Scientist: The target is a putative 4-carboxymuconolactone decarboxylase from Bacillales: MQIHDDTYNKGMEILKKIDSEHYQSIVDSFKDTVAPDLGQLAVEFNYGQIFSRPGLDLKSRLLATVAGLTAMGNTQQLRFYINGALNLGWTEEEIVECMMQMLIYAGFPVALNSILTVAAEVFAERKTKSNKGGSE

The starting minibinder is: SYQSYEEFAKFVGSQEGHQEYMKMQYRILDAFDKLLKIYLAYNPDDADNRQLLEMIKDFKANYDKYYNDAEAAAAFLIKLQAFLDSNQQ

Structure prediction before any mutation:
């Protein structure tokens, strides 16, 4: 039995704060996979139960997530969370410093790959959007 | 992902975008150069990280070329990416 209305709605509110533009399409991407229920479970558990816990604010949780994914070498998810960290107010410099710190644990190739390819790509793409939408 | 790389490649296809990306790459690689030198002084038998340092030194020594020649820069970055991917396992 799933508790999906309250917990799911809480998880979606968190996901909206991370990526207000693409949160729904991320969830919908699971619908056509071999395990369509995993999207609902991820929203409920990751965001509704874990990210929603009051003991650490969401902005701090995003930076911790970037650190963890960098240390794991999980570049596929890292793009989403680097974007989320920027959306929540972390600077490019702060994000790079966080990722640099992980070289202590993950080694140079893993840390460099995360920074040089994933972070640098996200930063460059956001400069393109900022230039088109006007600068502040 | 490959989609993100293709979008990024279009941005760096302009001279301005390419040169901004090369400046960013240089800053990152210069920081790693300094840290790798310190690390290798205490871990001289780490052949993979020594090879990584040599690739970074090559980038820095040829930076003017890569800054002004996107095709040469792409060839280098492809080789670096392949090296990094093979050393994450």
């Amino acid at each position: 039995m799933q508790i999906h209305d309250d917990t799911y709605n809480k998880g979606m509110e968190i996901l909206k704060k991370i990526d207000s533009e693409h949160y729904q399409s991320i969830v919908d991407s699971f619908k056509d996979t071999v395990a369509p229920d995993l999207g609902q479970l991820a929203v409920e558990f990751n965001y509704g139960q874990i990210f929603s816990r009051p003991g650490l604010d969401l902005k701090s949780r995003l930076l911790a997530t970037v650190a963890g994914l960098t240390a794991m070498g999980n570049t596929q998810q890292l793009r989403f969370y680097i974007n989320g960290a920027l959306n929540l107010g972390w600077t490019e410099e702060e994000i790079v410093e966080c990722m640099m710190q992980m070289l202590i644990y993950a080694g140079f190739p893993v840390a460099l790959n995360s920074i040089l390819t994933v972070a640098a790509e996200v930063f460059a793409e956001r400069k393109t959007k900022s230039n088109k939408g006007g600068s502040e | 992902s490959y989609q993100s790389y293709e979008e990024f490649a279009k941005f760096v296809g302009s001279q301005e975008g390419h040169q901004e990306y090369m400046k960013m790459q240089y800053r990152i690689l210069d920081a790693f150069d300094k840290l790798l030198k310190i690390y290798l002084a205490y871990n001289p038998d780490d052949a993979d990280n020594r090879q990584l340092l040599e690739m970074i030194k090559d980038f820095k020594a040829n930076y003017d070329k890569y800054y002004n020649d996107a095709e040469a820069a792409a060839a280098f970055l492809i080789k670096l990416q392949a090296f990094l991917d093979s050393n994450q396992q």

Colleague: All structures and outcomes here are computed predictions about the binding interface, not measurements.

Scientist: What happens if the binder takes Leu29 to Lys, Asn49 to Gly and Asn87 to Tyr?

Colleague: That is a large predicted loss, so the start remains the running best. Leu29 originally lies against the target's Leu112 and Leu116, Asn49 against its Phe108, and Asn87 against its Pro109. The mutant cannot be placed reliably, but a charge beside two leucines is plausibly costly.

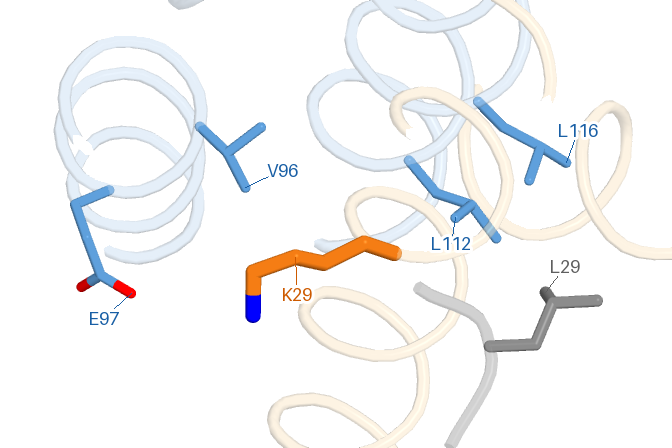
Leu29 to Lys, overlaid on the earlier pose near target Leu112 and Leu116, with the old side chain gray, the new orange and the target's residues blue. The close-ups each come from a single predicted structure, whose polar contacts are dashed; the discussion ignores those that don't recur across predictions.

Scientist: And Gln25 to Trp with Leu84 to Ser?

Colleague: Predicted binding is about the same. In helix 2, Trp25 still touches target Leu116 but loses glutamine's hydrogen bond to its backbone. In helix 4, Ser84 keeps target Pro109 and Asn113 but loses Leu112, which binder Leu80 picks up, perhaps compensating.

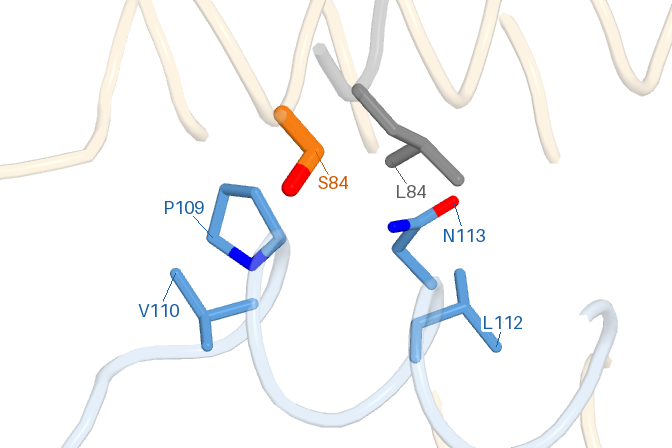
Leu84 to Ser beside target Pro109, Leu112 and Asn113.

Scientist: Glu7 to Lys, Phe32 to Ile and Gln81 to His?

Colleague: Expected affinity hardly moves. Lys7 removes a negative charge near target Glu125 without making a lasting contact. Ile32 loses target Ala111 and Ile115 but gains Leu103, while His81 trades a hydrogen bond to target Asn113 for contact with Thr117. These effects may cancel.

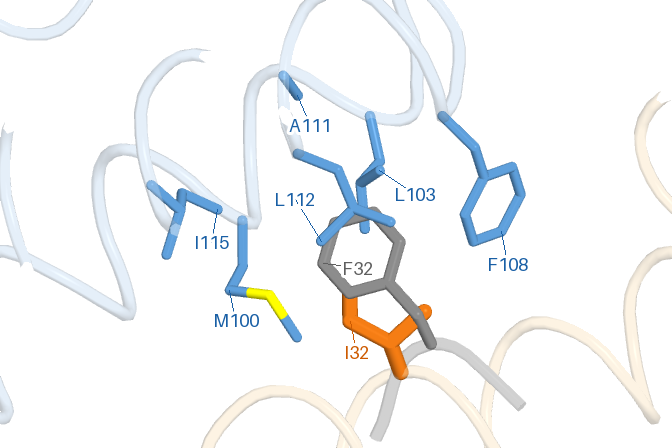
Phe32 to Ile among target Met100, Phe108, Leu112 and Ile115.

Scientist: What about Phe8 to Met, Arg27 to Met and Leu84 to Gly?

Colleague: It is a poorer predicted binder. Phe8 normally meets target Glu121 and Ala124, while Arg27 only grazes target Glu93. Glycine removes the Leu84 side chain and may loosen helix 4, though the mutant's placement is too uncertain to tell.

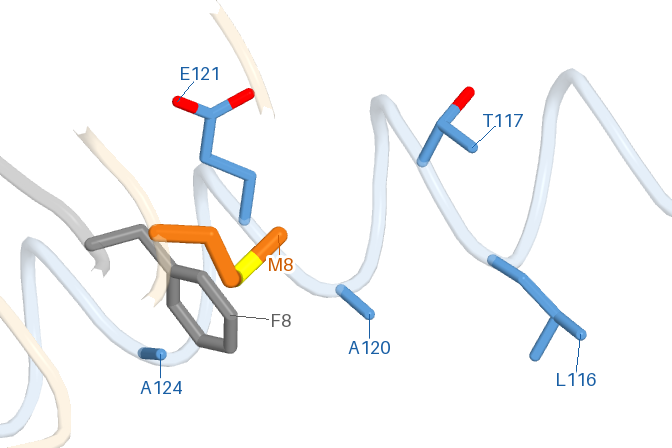
Phe8 to Met near target Glu121 and Ala124.

Scientist: Glu20 to Met, Asn49 to Asp and Gln88 to Trp?

Colleague: Together they are expected to reduce affinity sharply. The original residues sit by the target's Lys127, Phe108 and Val110, respectively. Aspartate's charge may suit that aromatic ring badly, but without a dependable model of the complex the cause stays open.

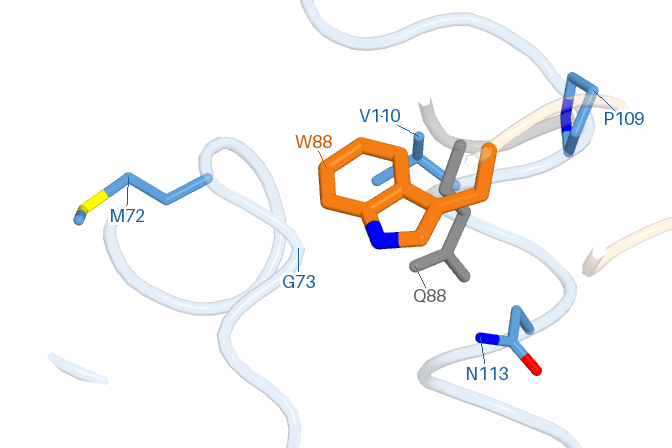
Gln88 to Trp near target Pro109 and Val110.

Scientist: How do Glu7 to Arg, Glu20 to Asp and Leu84 to Val fare?

Colleague: The prediction is essentially unchanged. Arg7 and Asp20 form salt bridges with target Glu121 and Lys127. Possibly offsetting these, Arg7 approaches the target's positive Arg79, and Val84 exchanges target Leu112 for Val110.

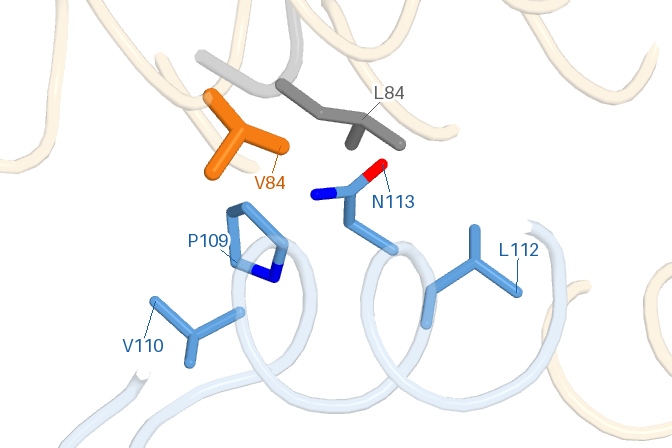
Leu84 to Val beside target Pro109, Val110 and Leu112.

Scientist: And Gln81 to Lys with Asp85 to Gln?

Colleague: This is a better predicted binder and becomes the running best. On helix 4, Lys81 gives up the hydrogen bond to target Asn113, lies along Thr117 and forms a salt bridge with Glu121. Position 85 only skims target Asn113 before and after, so the charge pair seems the likelier cause, though neither change is isolated.

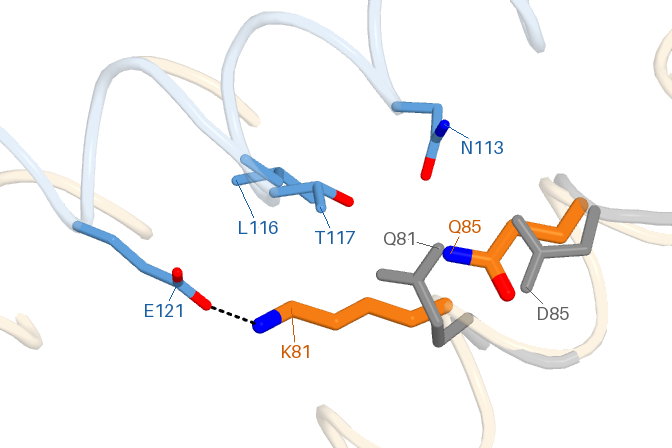
Gln81 to Lys and Asp85 to Gln near target Asn113, Thr117 and Glu121.

Scientist: From there, Gln88 to Asn?

Colleague: It makes no real predicted difference. The shorter amide in the binder's tail still reaches target Val110.

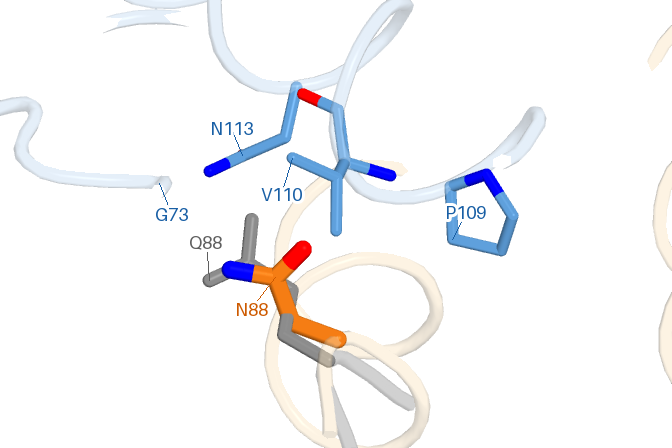
Gln88 to Asn near target Val110 and Asn113.

Scientist: Phe11 to Tyr with Tyr39 to Phe?

Colleague: Modelled affinity holds level. In helix 1, Phe11 only brushes target Ala124 and Thr128, whereas Tyr11 rests on Ala124 and Lys127. Phe39 retains target Phe108, suggesting the hydroxyl at 39 is dispensable.

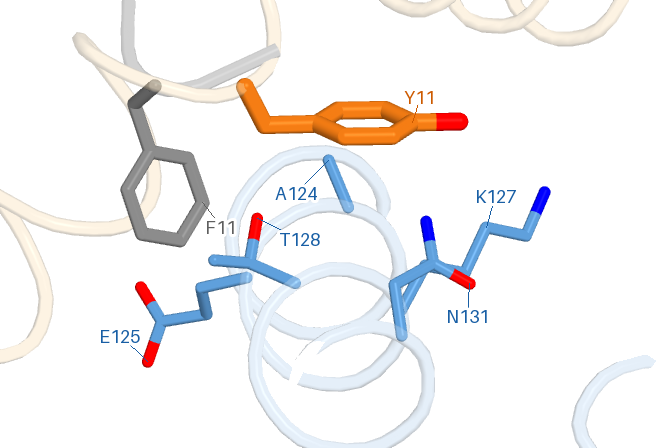
Phe11 to Tyr near target Ala124, Lys127 and Thr128.

Scientist: What about Leu36 to Thr with Tyr39 to Trp?

Colleague: That gives a much poorer predicted binder. Both helix 2 positions face target Phe108. Trp39 keeps that contact, but the smaller, more polar Thr36 nearly loses it. Thinner hydrophobic cover or tryptophan's bulk could be responsible.

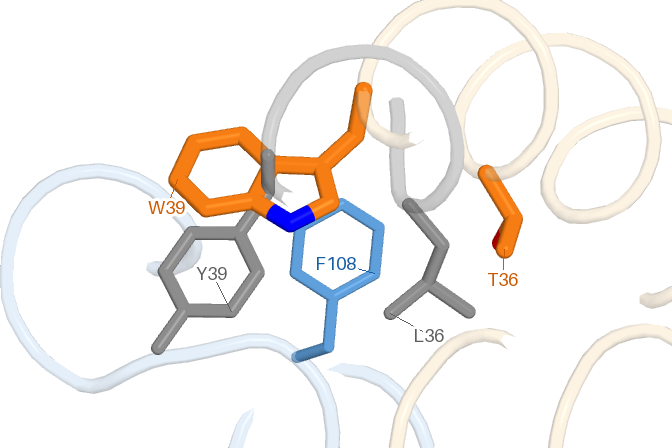
Leu36 to Thr and Tyr39 to Trp beside target Phe108.

Scientist: Leu84 to Thr with Gln88 to Ala?

Colleague: The pair is predicted to be neutral. Thr84 preserves leucine's contacts with target Pro109, Leu112 and Asn113 and adds a hydrogen bond to Asn113. Ala88 still meets target Val110.

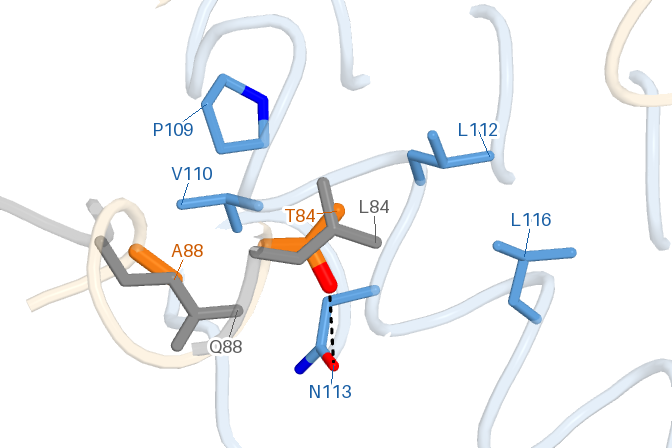
Leu84 to Thr and Gln88 to Ala near target Pro109, Val110, Leu112 and Asn113.

Scientist: And Leu84 to Ala alone?

Colleague: It is expected to reduce affinity. Alanine keeps target Pro109 and Asn113 but falls short of Leu112. That cannot be the whole explanation, since the neutral serine and valine mutants lose Leu112 too; their other changes or new contacts may compensate.

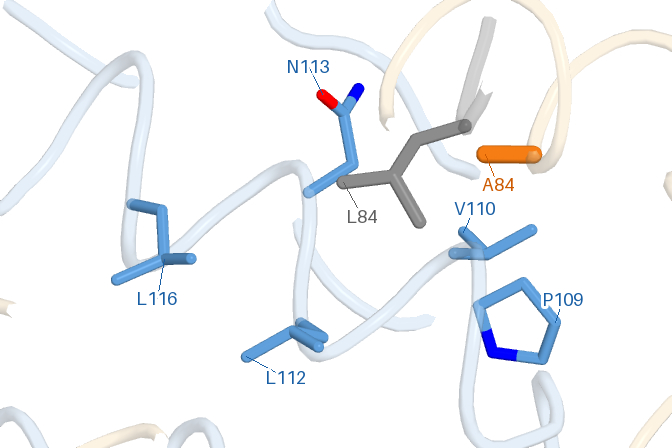
Leu84 to Ala beside target Pro109, Leu112 and Asn113.

Scientist: Glu20 to Lys, Ile28 to Tyr and Leu84 to Val?

Colleague: The predicted loss is large. Reversing the charge at 20 breaks the running best's salt bridge with target Lys127, and Val84 again loses target Leu112. Tyr28 keeps target Ile115 and Leu116 and adds Val96 and Ala120, but its bulky, polar-tipped ring may fit this hydrophobic surface poorly.

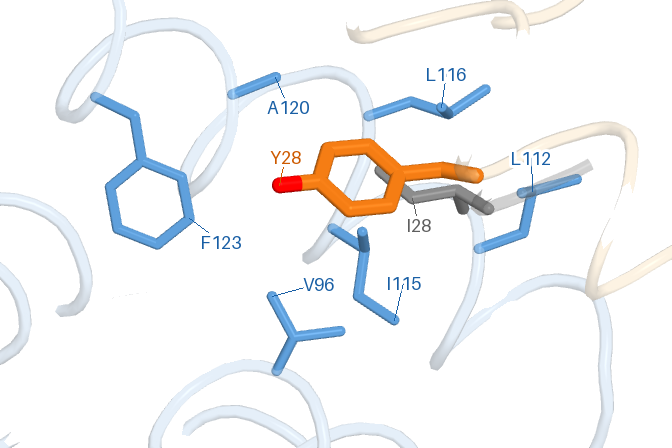
Ile28 to Tyr among target Val96, Ile115, Leu116 and Ala120.

Scientist: How about Asn49 to Trp, Gln85 to Tyr and Gln88 to His?

Colleague: Expected affinity falls steeply. Rings replace the amides beside target Phe108, Asn113 and Val110. Crowding is possible, but there is no trustworthy bound arrangement to show it.

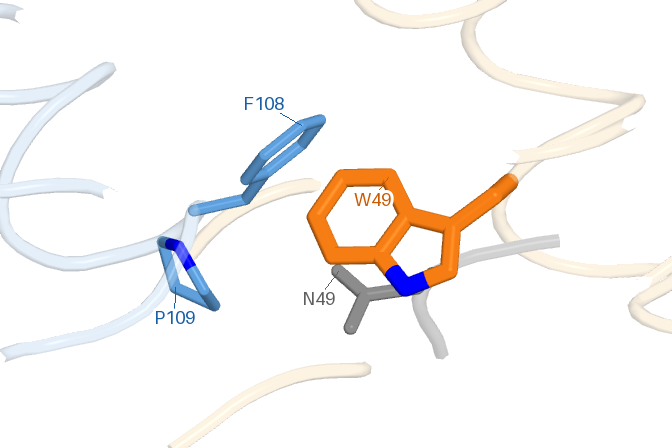
Asn49 to Trp near target Phe108 and Pro109.

Scientist: Leu35 to Asp with Asn49 to Val?

Colleague: This mutant is a far poorer predicted binder. Both original residues touch target Phe108, and where their replacements sit is unresolved. Aspartate would probably pay heavily for shedding water on that nonpolar patch.

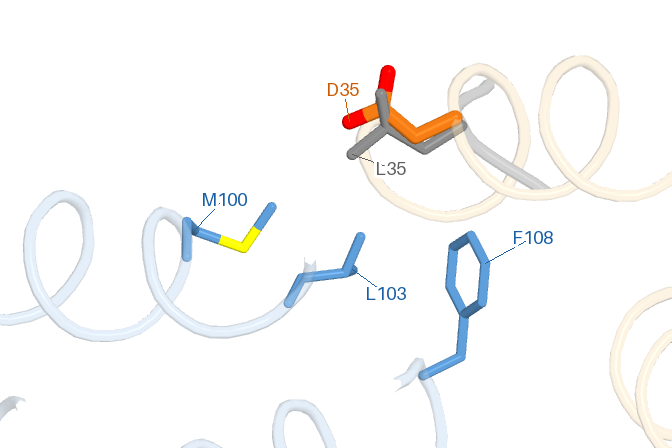
Leu35 to Asp, overlaid on the earlier pose near target Met100, Leu103 and Phe108.

Scientist: And Tyr21 to Met with Lys81 to His?

Colleague: That is a predicted loss. Met21 retains target Ala120 and Ala124. His81 regains the hydrogen bond to target Asn113 but forfeits the Glu121 salt bridge, which supports the value of lysine's charge without isolating it.

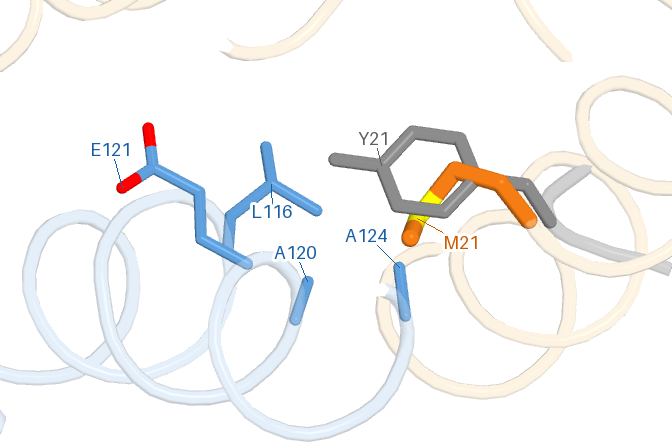
Tyr21 to Met near target Ala120 and Ala124.

Scientist: What about Phe11 to Leu?

Colleague: It is expected to enhance affinity greatly, making this the running best. Where phenylalanine makes glancing contact, Leu11 settles against target Glu121, Ala124 and Glu125, with a backbone hydrogen bond to Thr128. The binder's Ser1 and Tyr2 also engage target Glu121. The smaller, branched side chain may seat helix 1 better than either phenylalanine or tyrosine does.

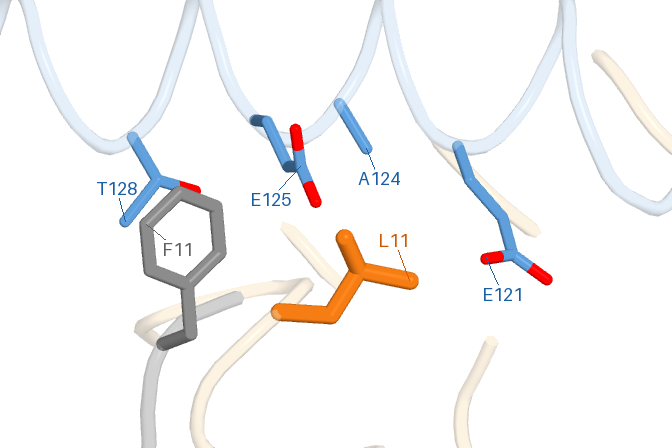
Phe11 to Leu beside target Glu121, Ala124, Glu125 and Thr128.

Scientist: Phe32 to Val, Leu52 to Phe and Leu84 to Pro?

Colleague: They bring a large predicted loss. Val32 loses target Leu103, Ala111 and Ile115. Phe52 keeps target Leu112, but the binder's Pro84 and Leu29 let go of it. Reduced hydrophobic contact and proline's tendency to disrupt helices could both contribute.

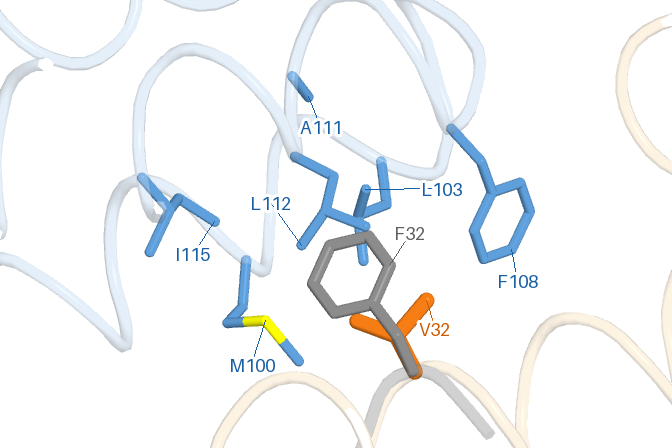
Phe32 to Val among target Leu103, Phe108, Ala111 and Ile115.

Scientist: Tyr2 to Phe, Gln25 to Ile and Asp48 to Val?

Colleague: That is a predicted gain, and all three are kept. Near the binder's N-terminus, Phe2 stays against target Glu121 and adds a backbone hydrogen bond. Ile25, like the glutamine, only skims target Leu116 and Ala120, while Val48 newly grazes target Pro109. The binder's Ala31 and Leu35 also gain target Met100. A less polar face may help, but no single change can be credited.

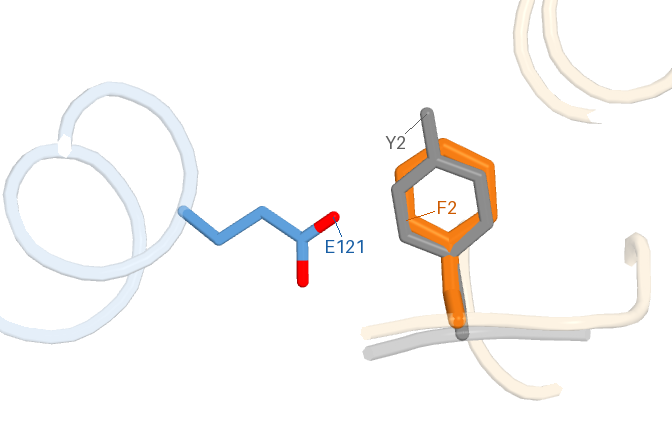
Tyr2 to Phe beside target Glu121.

Scientist: Which design is best overall?

Colleague: The one carrying Tyr2 to Phe, Phe11 to Leu, Gln25 to Ile, Asp48 to Val, Gln81 to Lys and Asp85 to Gln. It is a far better predicted binder than the start, with a confidently modelled interface: SFQSYEEFAKLVGSQEGHQEYMKMIYRILDAFDKLLKIYLAYNPDDAVNRQLLEMIKDFKANYDKYYNDAEAAAAFLIKLKAFLQSNQQ

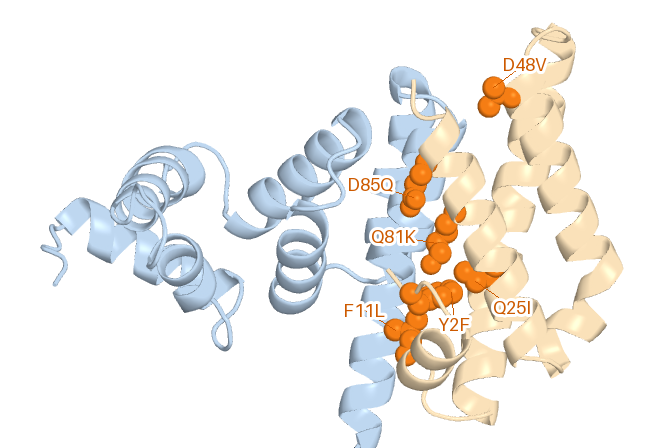
The final complex, with the target pale blue, the binder pale orange and side chains that differ from the start as orange spheres.

Scientist: So what does this target want from a binder?

Colleague: The predictions favor hydrophobic cover for the target's Met100, Phe108, Leu112 and Ile115, supplied by the binder's Ile28, Leu29, Phe32, Leu35, Leu36 and a tyrosine or phenylalanine at 39. Around target Glu121 and Ala124, they favor binder Leu11, the clearest single gain, and probably Lys81 for its salt bridge and Phe2 for its ring. Binder position 84 suits leucine or threonine, while 88 tolerates smaller residues.

They disfavor alanine at 84. On the less certain evidence of combined changes, they also argue against charges at binder positions 29 and 35, tyrosine at 28, valine at 32, threonine at 36, glycine or proline at 84, and replacing Asn49 in helix 3, beside target Phe108.